The target here is a ChrR-like cupin domain-containing protein from Pseudomonadota, a member of a family built around a small beta-barrel. The binder is a minibinder of 83 residues, largely helical. Every structure and every effect on binding below is a computed estimate, best read as a reasonable guess from a prediction model; none of it is measured.

Target sequence: MDDHANTGDYATLTITKHERPGFIDPETIPWNPWVMEGTHFRLMDVDVRSGGFTLFLKVDPGTEAPPHGHIGGVQGVILEGGFGYDDDVGKKGDYIREEPAAIHKPDSPNGCVMFAITHGPIVGYNPDGTIAAVVDAKMMYDMAVEAGAADHIEAHWT
Starting binder sequence: MSLKEEVVEAAEKYDQEMNPELYEKRAKEYKEKYEDEEEAVDALEEDLDEMLEELEEEDPDLAVEAGIAANVLLFVLRVAAAQ

Predicted starting complex, target first:
Amino acid sequence: MDDHANTGDYATLTITKHERPGFIDPETIPWNPWVMEGTHFRLMDVDVRSGGFTLFLKVDPGTEAPPHGHIGGVQGVILEGGFGYDDDVGKKGDYIREEPAAIHKPDSPNGCVMFAITHGPIVGYNPDGTIAAVVDAKMMYDMAVEAGAADHIEAHWT
Amino acid sequence: MSLKEEVVEAAEKYDQEMNPELYEKRAKEYKEKYEDEEEAVDALEEDLDEMLEELEEEDPDLAVEAGIAANVLLFVLRVAAAQ
């Protein structure tokens, strides 16, 4: 391996050894209360440059999310149950795509569990249209640290 | 407080009563100062670009955090102006 590290073909590639495990079992992390009643999170990672974060999210049946927007959008997959918007309903196994800068209000009558990557902060709104919360990577990391559930996360805040 | 000071304060704080209030008040000021949404957003973008350029020379790491808060402020203004 090392003998070929600097030749001029793909055999010269140096395989990078990971500084931390590349696989994390989310079941080793307890569900922690999130920013809204009926929601719980397991934080997997944070992006200090975008303010985004990656989590598993559990939503109790009948939970109604307030209107909110994602600065950078969301990608994910539904793992259990489902959620949706009017006539656009997702179920287990479906890929989640939420457009950046859109305001939406999904619901989950039967509850759901999902994996999600947010690509920036979330702005949540009160019923009167005032801002209820701004949720970003720093806030999520601090919440996970306070819960004793951030040992698997490498974050270098400056 | 200047825009720069407010954006830096917003980036450093996570107290919901203080952080959301800073975004709302500043966004409202821009919405009320200009004739329409496009003009207000353009003005805020220009002011934020100037602030971030200044901050990047002074403290590049803080400029990253401030940039995140600046994007939130722009989003908040766009939502407020669209109403």

In its modelled pose, the starting binder lays two helices against the target. Helix 4 carries most of the contact. Its Phe75 sits among the target's Gly69, Ile71, Ala101, Ile103, Val123 and Tyr125, and Val79 lies nearby against Ile103. Val72 and Val76 cover the target's Pro121, Ile131 and Val134, Ile68 and Val64 reach the loop around Arg49, and Glu65 forms a salt bridge with Lys138 beside Asp61, which rests on Thr158. Helix 2 adds Pro20, Tyr23 and Glu24 along the target's strand from Thr130 to Val134. This design is the first baseline, and each round changes two binder residues at once.

Round 1: what happens when the baseline takes the mutations p.Glu24Arg, in helix 2, and p.Val79Ala, in helix 4?

Prediction: binding is weaker, so the baseline stays. Glu24 lies against the target's Thr130 and Ile131, and its side chain hydrogen-bonds to the backbone of Ile131; Val79 touches Ile103. The model cannot place the variant reliably, so no new contacts can be read. A likely reason is that arginine reverses the charge at position 24 while alanine gives up bulk at 79, though the two effects can't be separated.

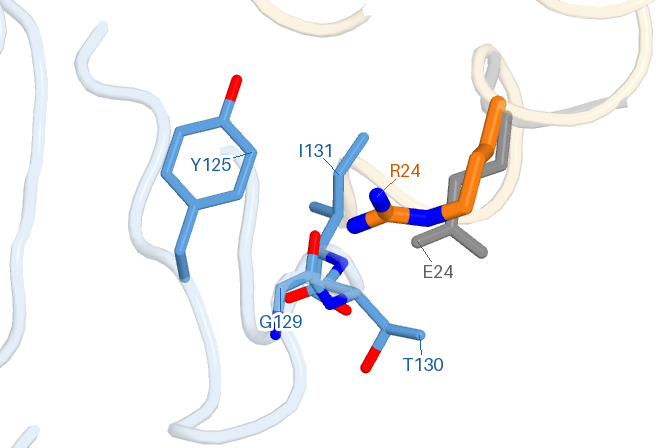
Close-up of p.Glu24Arg laid onto the earlier design's pose, with the old side chain in gray, the new one in orange and the target's Tyr125, Gly129, Thr130 and Ile131 in blue. Throughout, dashed lines are the polar contacts of just the one model drawn; the text goes by what most predictions agree on, which may be fewer bonds.

Round 2: how does the baseline respond to p.Tyr14His, in a loop, together with p.Met51Phe, in helix 3?

Prediction: the pair is advantageous, and the design carrying both becomes the new baseline. Tyr14 only grazes the target's Asp142, whereas His14 hydrogen-bonds to Asp136 and rests against Asp136 and Lys138. Position 51 has no lasting contact with the target before or after. The gain has a price: Tyr23 loosens from Val134, and Glu65 loses its salt bridge with Lys138. Perhaps the smaller, polar histidine ring suits this charged patch better, but a share from Phe51 can't be excluded.

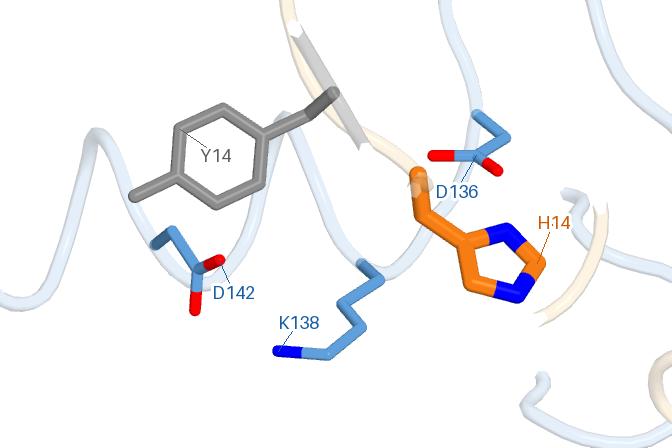
Close-up of p.Tyr14His with the target's Asp136, Lys138 and Asp142.

Round 3: what do p.Asp15Ile, in the loop, and p.Asp61His, in helix 4, do to the new baseline?

Prediction: strongly damaging; neither mutation is kept. Asp61 rests on the target's Thr158, while Asp15 has only a fleeting touch with Met139. No dependable pose emerges for the variant. Both mutations remove a negative charge, which may matter, but the modest contacts being lost do not explain so large a drop.

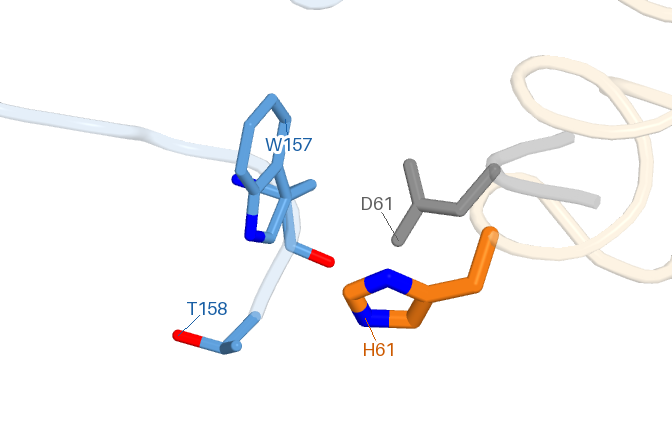
Close-up of p.Asp61His with the target's Trp157 and Thr158.

Round 4: can the baseline accept p.Glu24Pro, in helix 2, along with p.Glu65Asp, in helix 4?

Prediction: the effect is negative, and the baseline is unchanged. Glu24 still holds Thr130 and Ile131 of the target, with its side chain bonded to the backbone of Ile131. Glu65 now has just slight contact with Val48 and Thr158. The variant's own contacts are uncertain. Proline cannot make glutamate's side-chain hydrogen bond and tends to disrupt a helix, a plausible cause, although the shortened acid at 65 may contribute.

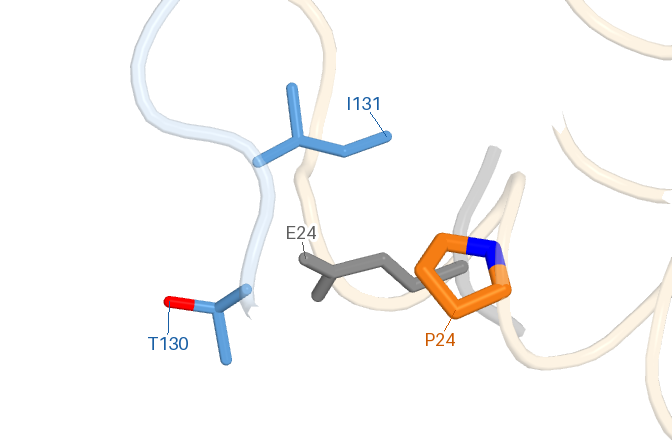
Close-up of p.Glu24Pro with the target's Thr130 and Ile131.

Round 5: what if p.Glu65Asp is instead paired with p.Val76Phe, both in helix 4?

Prediction: this is expected to be a much weaker binder, and it is set aside. Val76 sits against the target's Ile131, and Glu65 makes only light contact. Again the model gives no trustworthy placement. Phenylalanine is far larger than valine and may crowd a space that valine fills, but the aspartate came along too, so the blame can't be assigned.

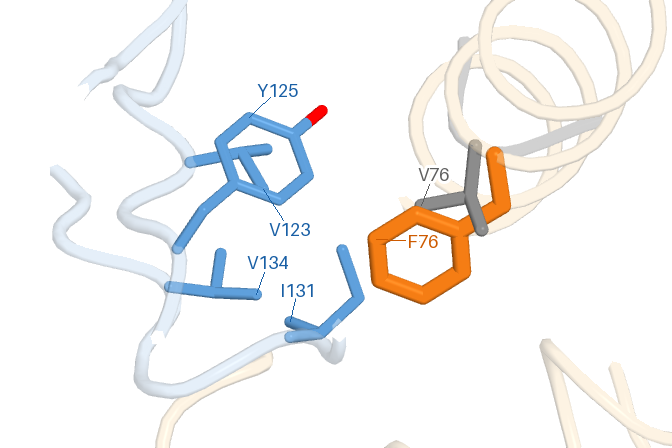
Close-up of p.Val76Phe with the target's Val123, Tyr125, Ile131 and Val134.

Round 6: how does the baseline fare with p.Tyr23Arg, in helix 2, and p.Asn71Asp, in helix 4?

Prediction: much weaker binding, so both mutations are dropped. In the baseline, Tyr23 lightly touches the target's Ile131 and Val134, and the binder's Asn71 lightly touches the target's Ile71. The variant's pose is unresolved. Each mutation places a charge beside greasy target residues, which probably costs something, yet such faint starting contacts leave the size of the loss unexplained.

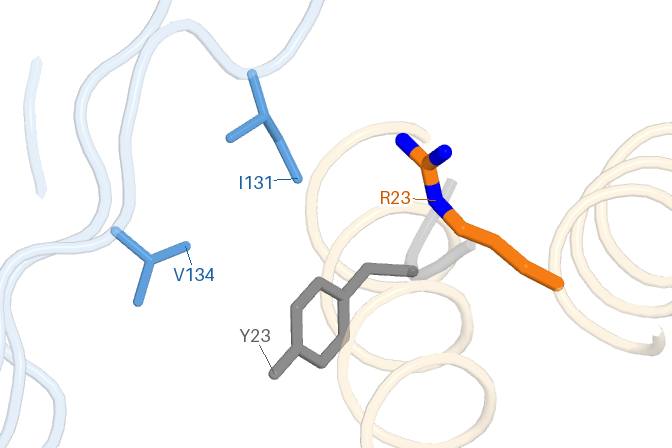
Close-up of p.Tyr23Arg, laid onto the earlier design's pose, with the target's Ile131 and Val134.

Round 7: what follows from p.Ile68Ser and p.Val76Ser, two mutations on helix 4?

Prediction: strongly damaging, and the baseline stands. Ile68 covers the target's Arg49, Ser50, Gly51 and Pro121, while Val76 covers Ile131. The model offers no reliable contacts for the serines. Serine is small and polar, so the likely loss is greasy surface at both places; how much each one costs is unknown.

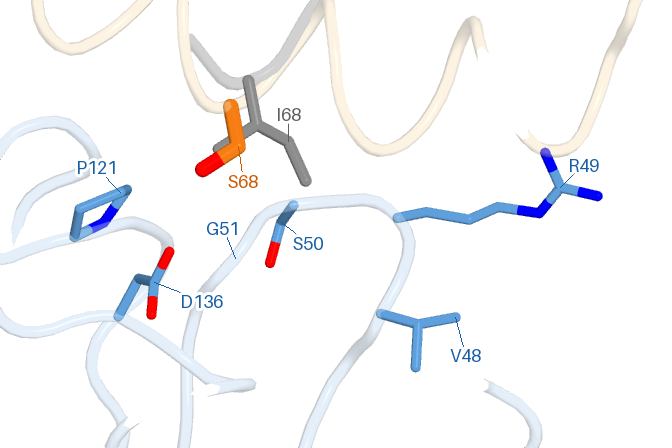
Close-up of p.Ile68Ser with the target's Val48, Arg49, Ser50, Gly51, Pro121 and Asp136.

Round 8: what is the effect of p.His14Val, in the loop, with p.Phe75Val, in helix 4?

Prediction: the effect is strongly negative, and the baseline holds. His14 gives up a hydrogen bond to the target's Asp136 and its contact with Lys138. Phe75 occupies the pocket formed by Gly69, Ile71, Ala101, Ile103, Val123 and Tyr125. The new pose is too uncertain to read. Valine is smaller than phenylalanine and cannot hydrogen-bond through its side chain as histidine does, so either change could hurt.

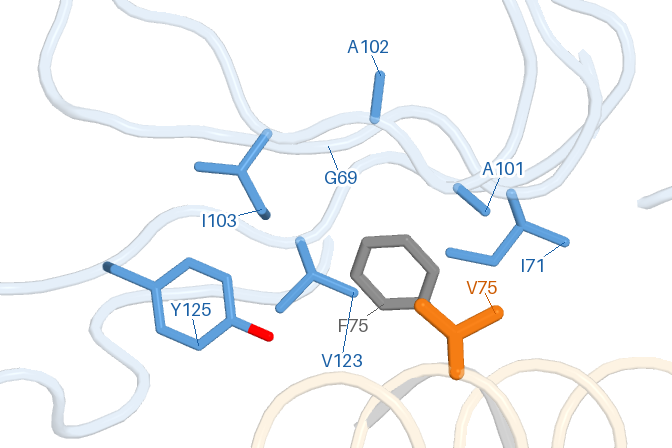
Close-up of p.Phe75Val, laid onto the earlier design's pose, with the target's Gly69, Ile71, Ala101, Ala102, Ile103, Val123 and Tyr125.

Round 9: what becomes of the baseline with p.Gln16Leu, in helix 2, and p.Phe75Asp, in helix 4?

Prediction: binding is weaker, and the baseline remains. Gln16 has no lasting contact with the target at this stage, whereas Phe75 fills the pocket just described. The model does not settle on a pose. Aspartate brings a charge and little bulk to a mostly greasy pocket, a probable handicap. The contacts don't explain why this drop is smaller than the one in round 8.

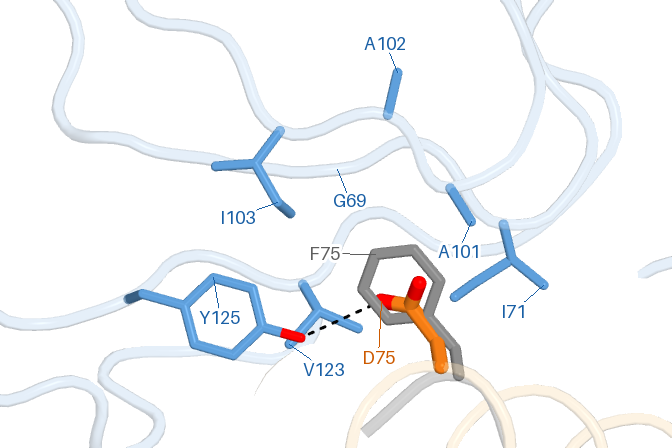
Close-up of p.Phe75Asp with the target's Gly69, Ile71, Ala101, Ala102, Ile103, Val123 and Tyr125.

Round 10: does the baseline tolerate p.Ile68Thr and p.Val76Met in helix 4?

Prediction: it does not; the pair is strongly damaging and is left behind. Ile68 lies over the target's Arg49, Ser50, Gly51 and Pro121, and Val76 over Ile131. No new contacts can be trusted. Threonine is smaller and more polar than isoleucine, and methionine is longer than valine, so a poorer fit at either position is a reasonable guess.

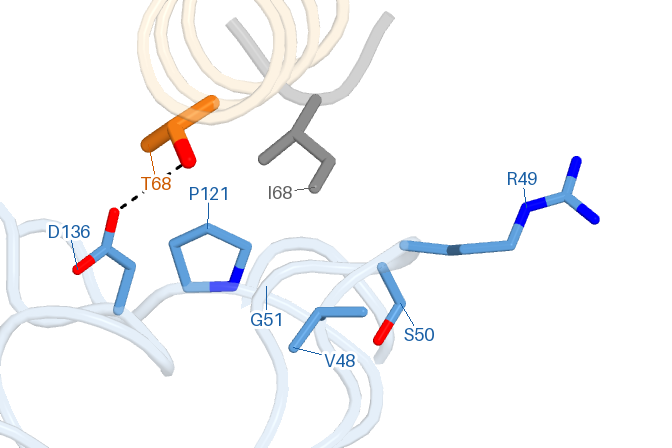
Close-up of p.Ile68Thr with the target's Val48, Arg49, Ser50, Gly51, Pro121 and Asp136.

Round 11: what do p.Phe75Val and p.Val76Ile, neighbors in helix 4, do together?

Prediction: a much weaker binder is expected, and the baseline is kept. Phe75 fills the pocket from Gly69 to Tyr125 on the target; Val76 rests on Ile131. The variant's pose stays unclear. Isoleucine adds a little bulk at 76, but it sits one place along the helix and may not make up for the ring missing at 75.

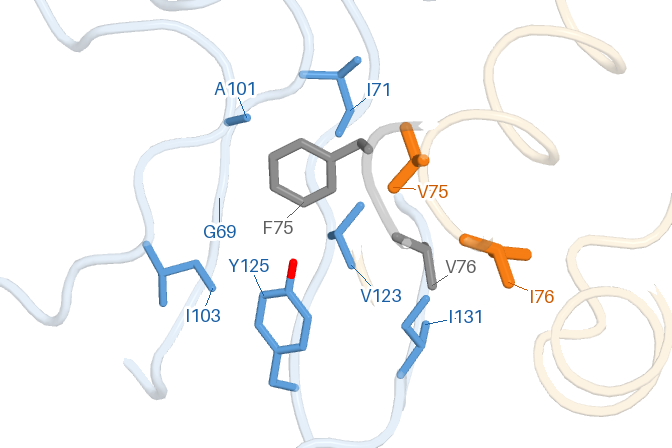
Close-up of p.Phe75Val and p.Val76Ile with the target's Gly69, Ile71, Ala101, Ile103, Val123, Tyr125 and Ile131.

Round 12: what changes with p.Asn19Ser and p.Pro20Ile, side by side in helix 2?

Prediction: binding is much stronger, and this design becomes the new baseline. Position 19 has no steady target contact before or after, and position 20 touches the target's Ile131 both times. The differences appear nearby: Gln16 now lies against Val134 and hydrogen-bonds to its backbone, and His14 reaches Trp157, while Met18 leaves Val134. Isoleucine suits a helix better than proline does, which may let this stretch settle, but Ser19 could also contribute.

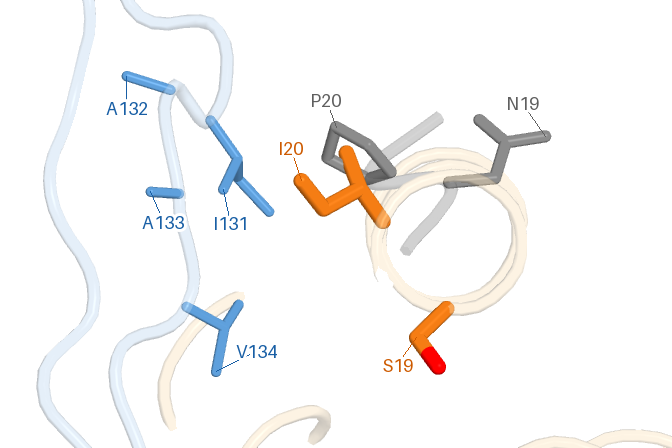
Close-up of p.Pro20Ile and p.Asn19Ser with the target's Ile131, Ala132, Ala133 and Val134.

Round 13: how does this baseline take p.Glu65Gly and p.Phe75Val, both in helix 4?

Prediction: strongly damaging, so the baseline is untouched. Glu65 now rests on the target's Trp157 and Thr158 and hydrogen-bonds to both the side chain and the backbone of Thr158; Gly65 keeps none of this. Val75 retains only Ile71 and Ala101 from the pocket that Phe75 fills. Here the modelled losses are visible at both positions, and missing side-chain bulk is the simplest explanation.

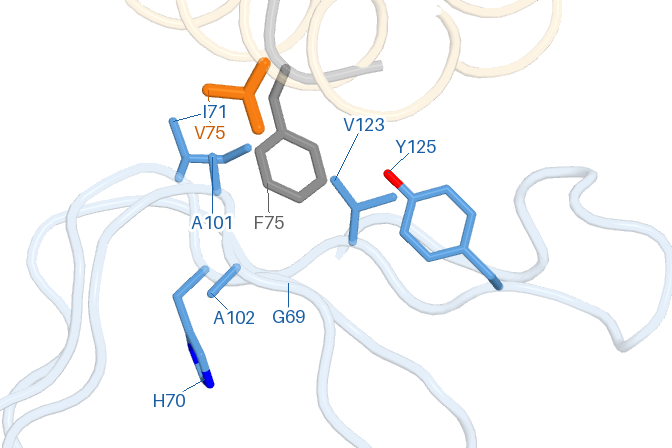
Close-up of p.Phe75Val with the target's Gly69, His70, Ile71, Ala101, Ala102, Val123 and Tyr125.

Round 14: what is the result of p.Tyr23His, in helix 2, with p.Glu65Ile, in helix 4?

Prediction: the effect is negative, and neither mutation carries forward. Tyr23 rests firmly on the target's Val134, but His23 only brushes Ile131 and Val134. Ile65 loses every steady contact that Glu65 has with Trp157 and Thr158. His14 swings from Trp157 to Asp136 and Met139, which evidently does not compensate. Isoleucine cannot replace glutamate's side-chain hydrogen bonds, a likely part of the cost.

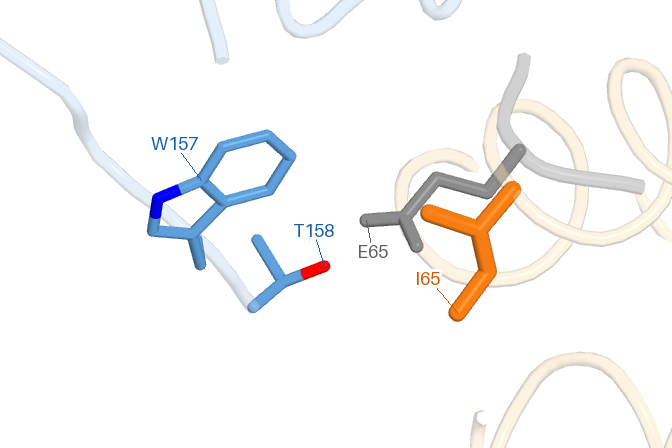
Close-up of p.Glu65Ile with the target's Trp157 and Thr158.

Round 15: what do p.His14Asp, in the loop, and p.Gln16Asn, in helix 2, bring?

Prediction: much weaker binding, and the baseline stays in place. His14 rests on the target's Lys138 and Trp157, whereas Asp14 ends up near Asp142, a negative charge facing another. Asn16 keeps the hydrogen bond to the backbone of Val134 but loses contact with its side chain. Ile20 gains Ala133 and Glu65 regains its salt bridge with Lys138, yet the prediction still falls. Charge repulsion at 14 is a fair inference, not an isolated cause.

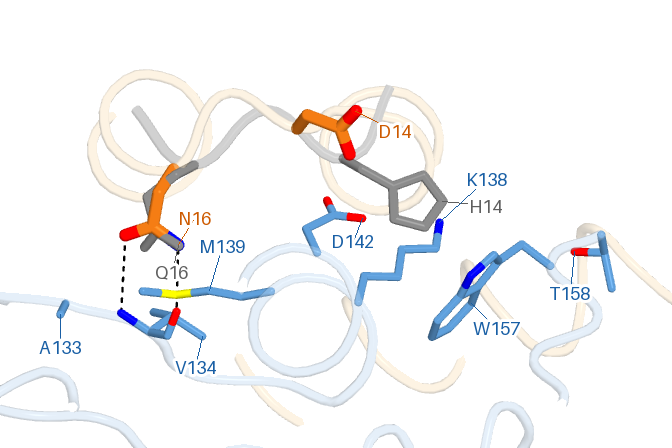
Close-up of p.Gln16Asn and p.His14Asp with the target's Ala133, Val134, Lys138, Met139, Asp142, Trp157 and Thr158.

The best design overall is the one reached in round 12, carrying p.Tyr14His, p.Met51Phe, p.Asn19Ser and p.Pro20Ile. It is predicted to bind much more strongly than the starting design.

Best binder sequence: MSLKEEVVEAAEKHDQEMSIELYEKRAKEYKEKYEDEEEAVDALEEDLDEFLEELEEEDPDLAVEAGIAANVLLFVLRVAAAQ

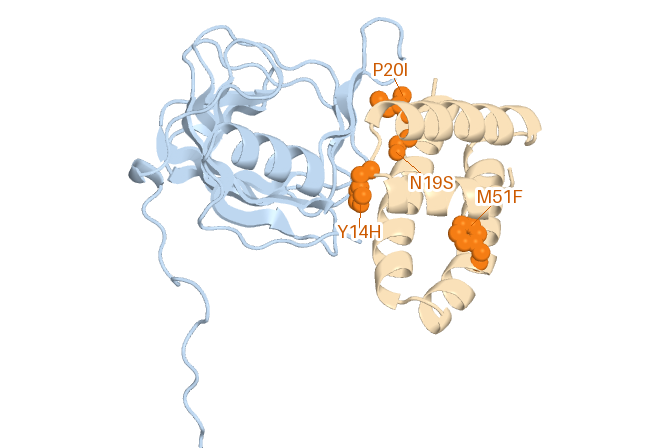
The whole final complex, with the target in pale blue, the binder in pale orange and the side chains that differ from the start shown as orange spheres.

What does this target want from a binder? The predictions favor a greasy face on helix 4. At position 75 they favor a large aromatic side chain for the pocket lined by the target's Ile71, Ala101, Ile103, Val123 and Tyr125; valine and aspartate both appear only in weaker designs. Position 68 seems to want a greasy side chain such as isoleucine over Arg49 to Gly51 and Pro121, rather than serine or threonine. Position 76 is best left as valine against Ile131, since smaller, larger and more polar replacements all sit in losing pairs.

Around that core, the predictions favor polar groups that meet specific partners: glutamate at 24 for the backbone of Ile131, glutamate at 65 for Thr158, and glutamine at 16 for Val134. Tyrosine at 23 suits the greasy strand better than arginine or histidine appears to. Histidine at 14 fits the mixed patch of Asp136, Lys138 and Trp157, where an added negative charge looks risky beside Asp142. In helix 2, isoleucine at 20 looks preferable to proline.

These lessons keep their doubt. Every round changes two residues together, so no single mutation is proven to be the cause, and the safest reading is of patterns that recur across rounds.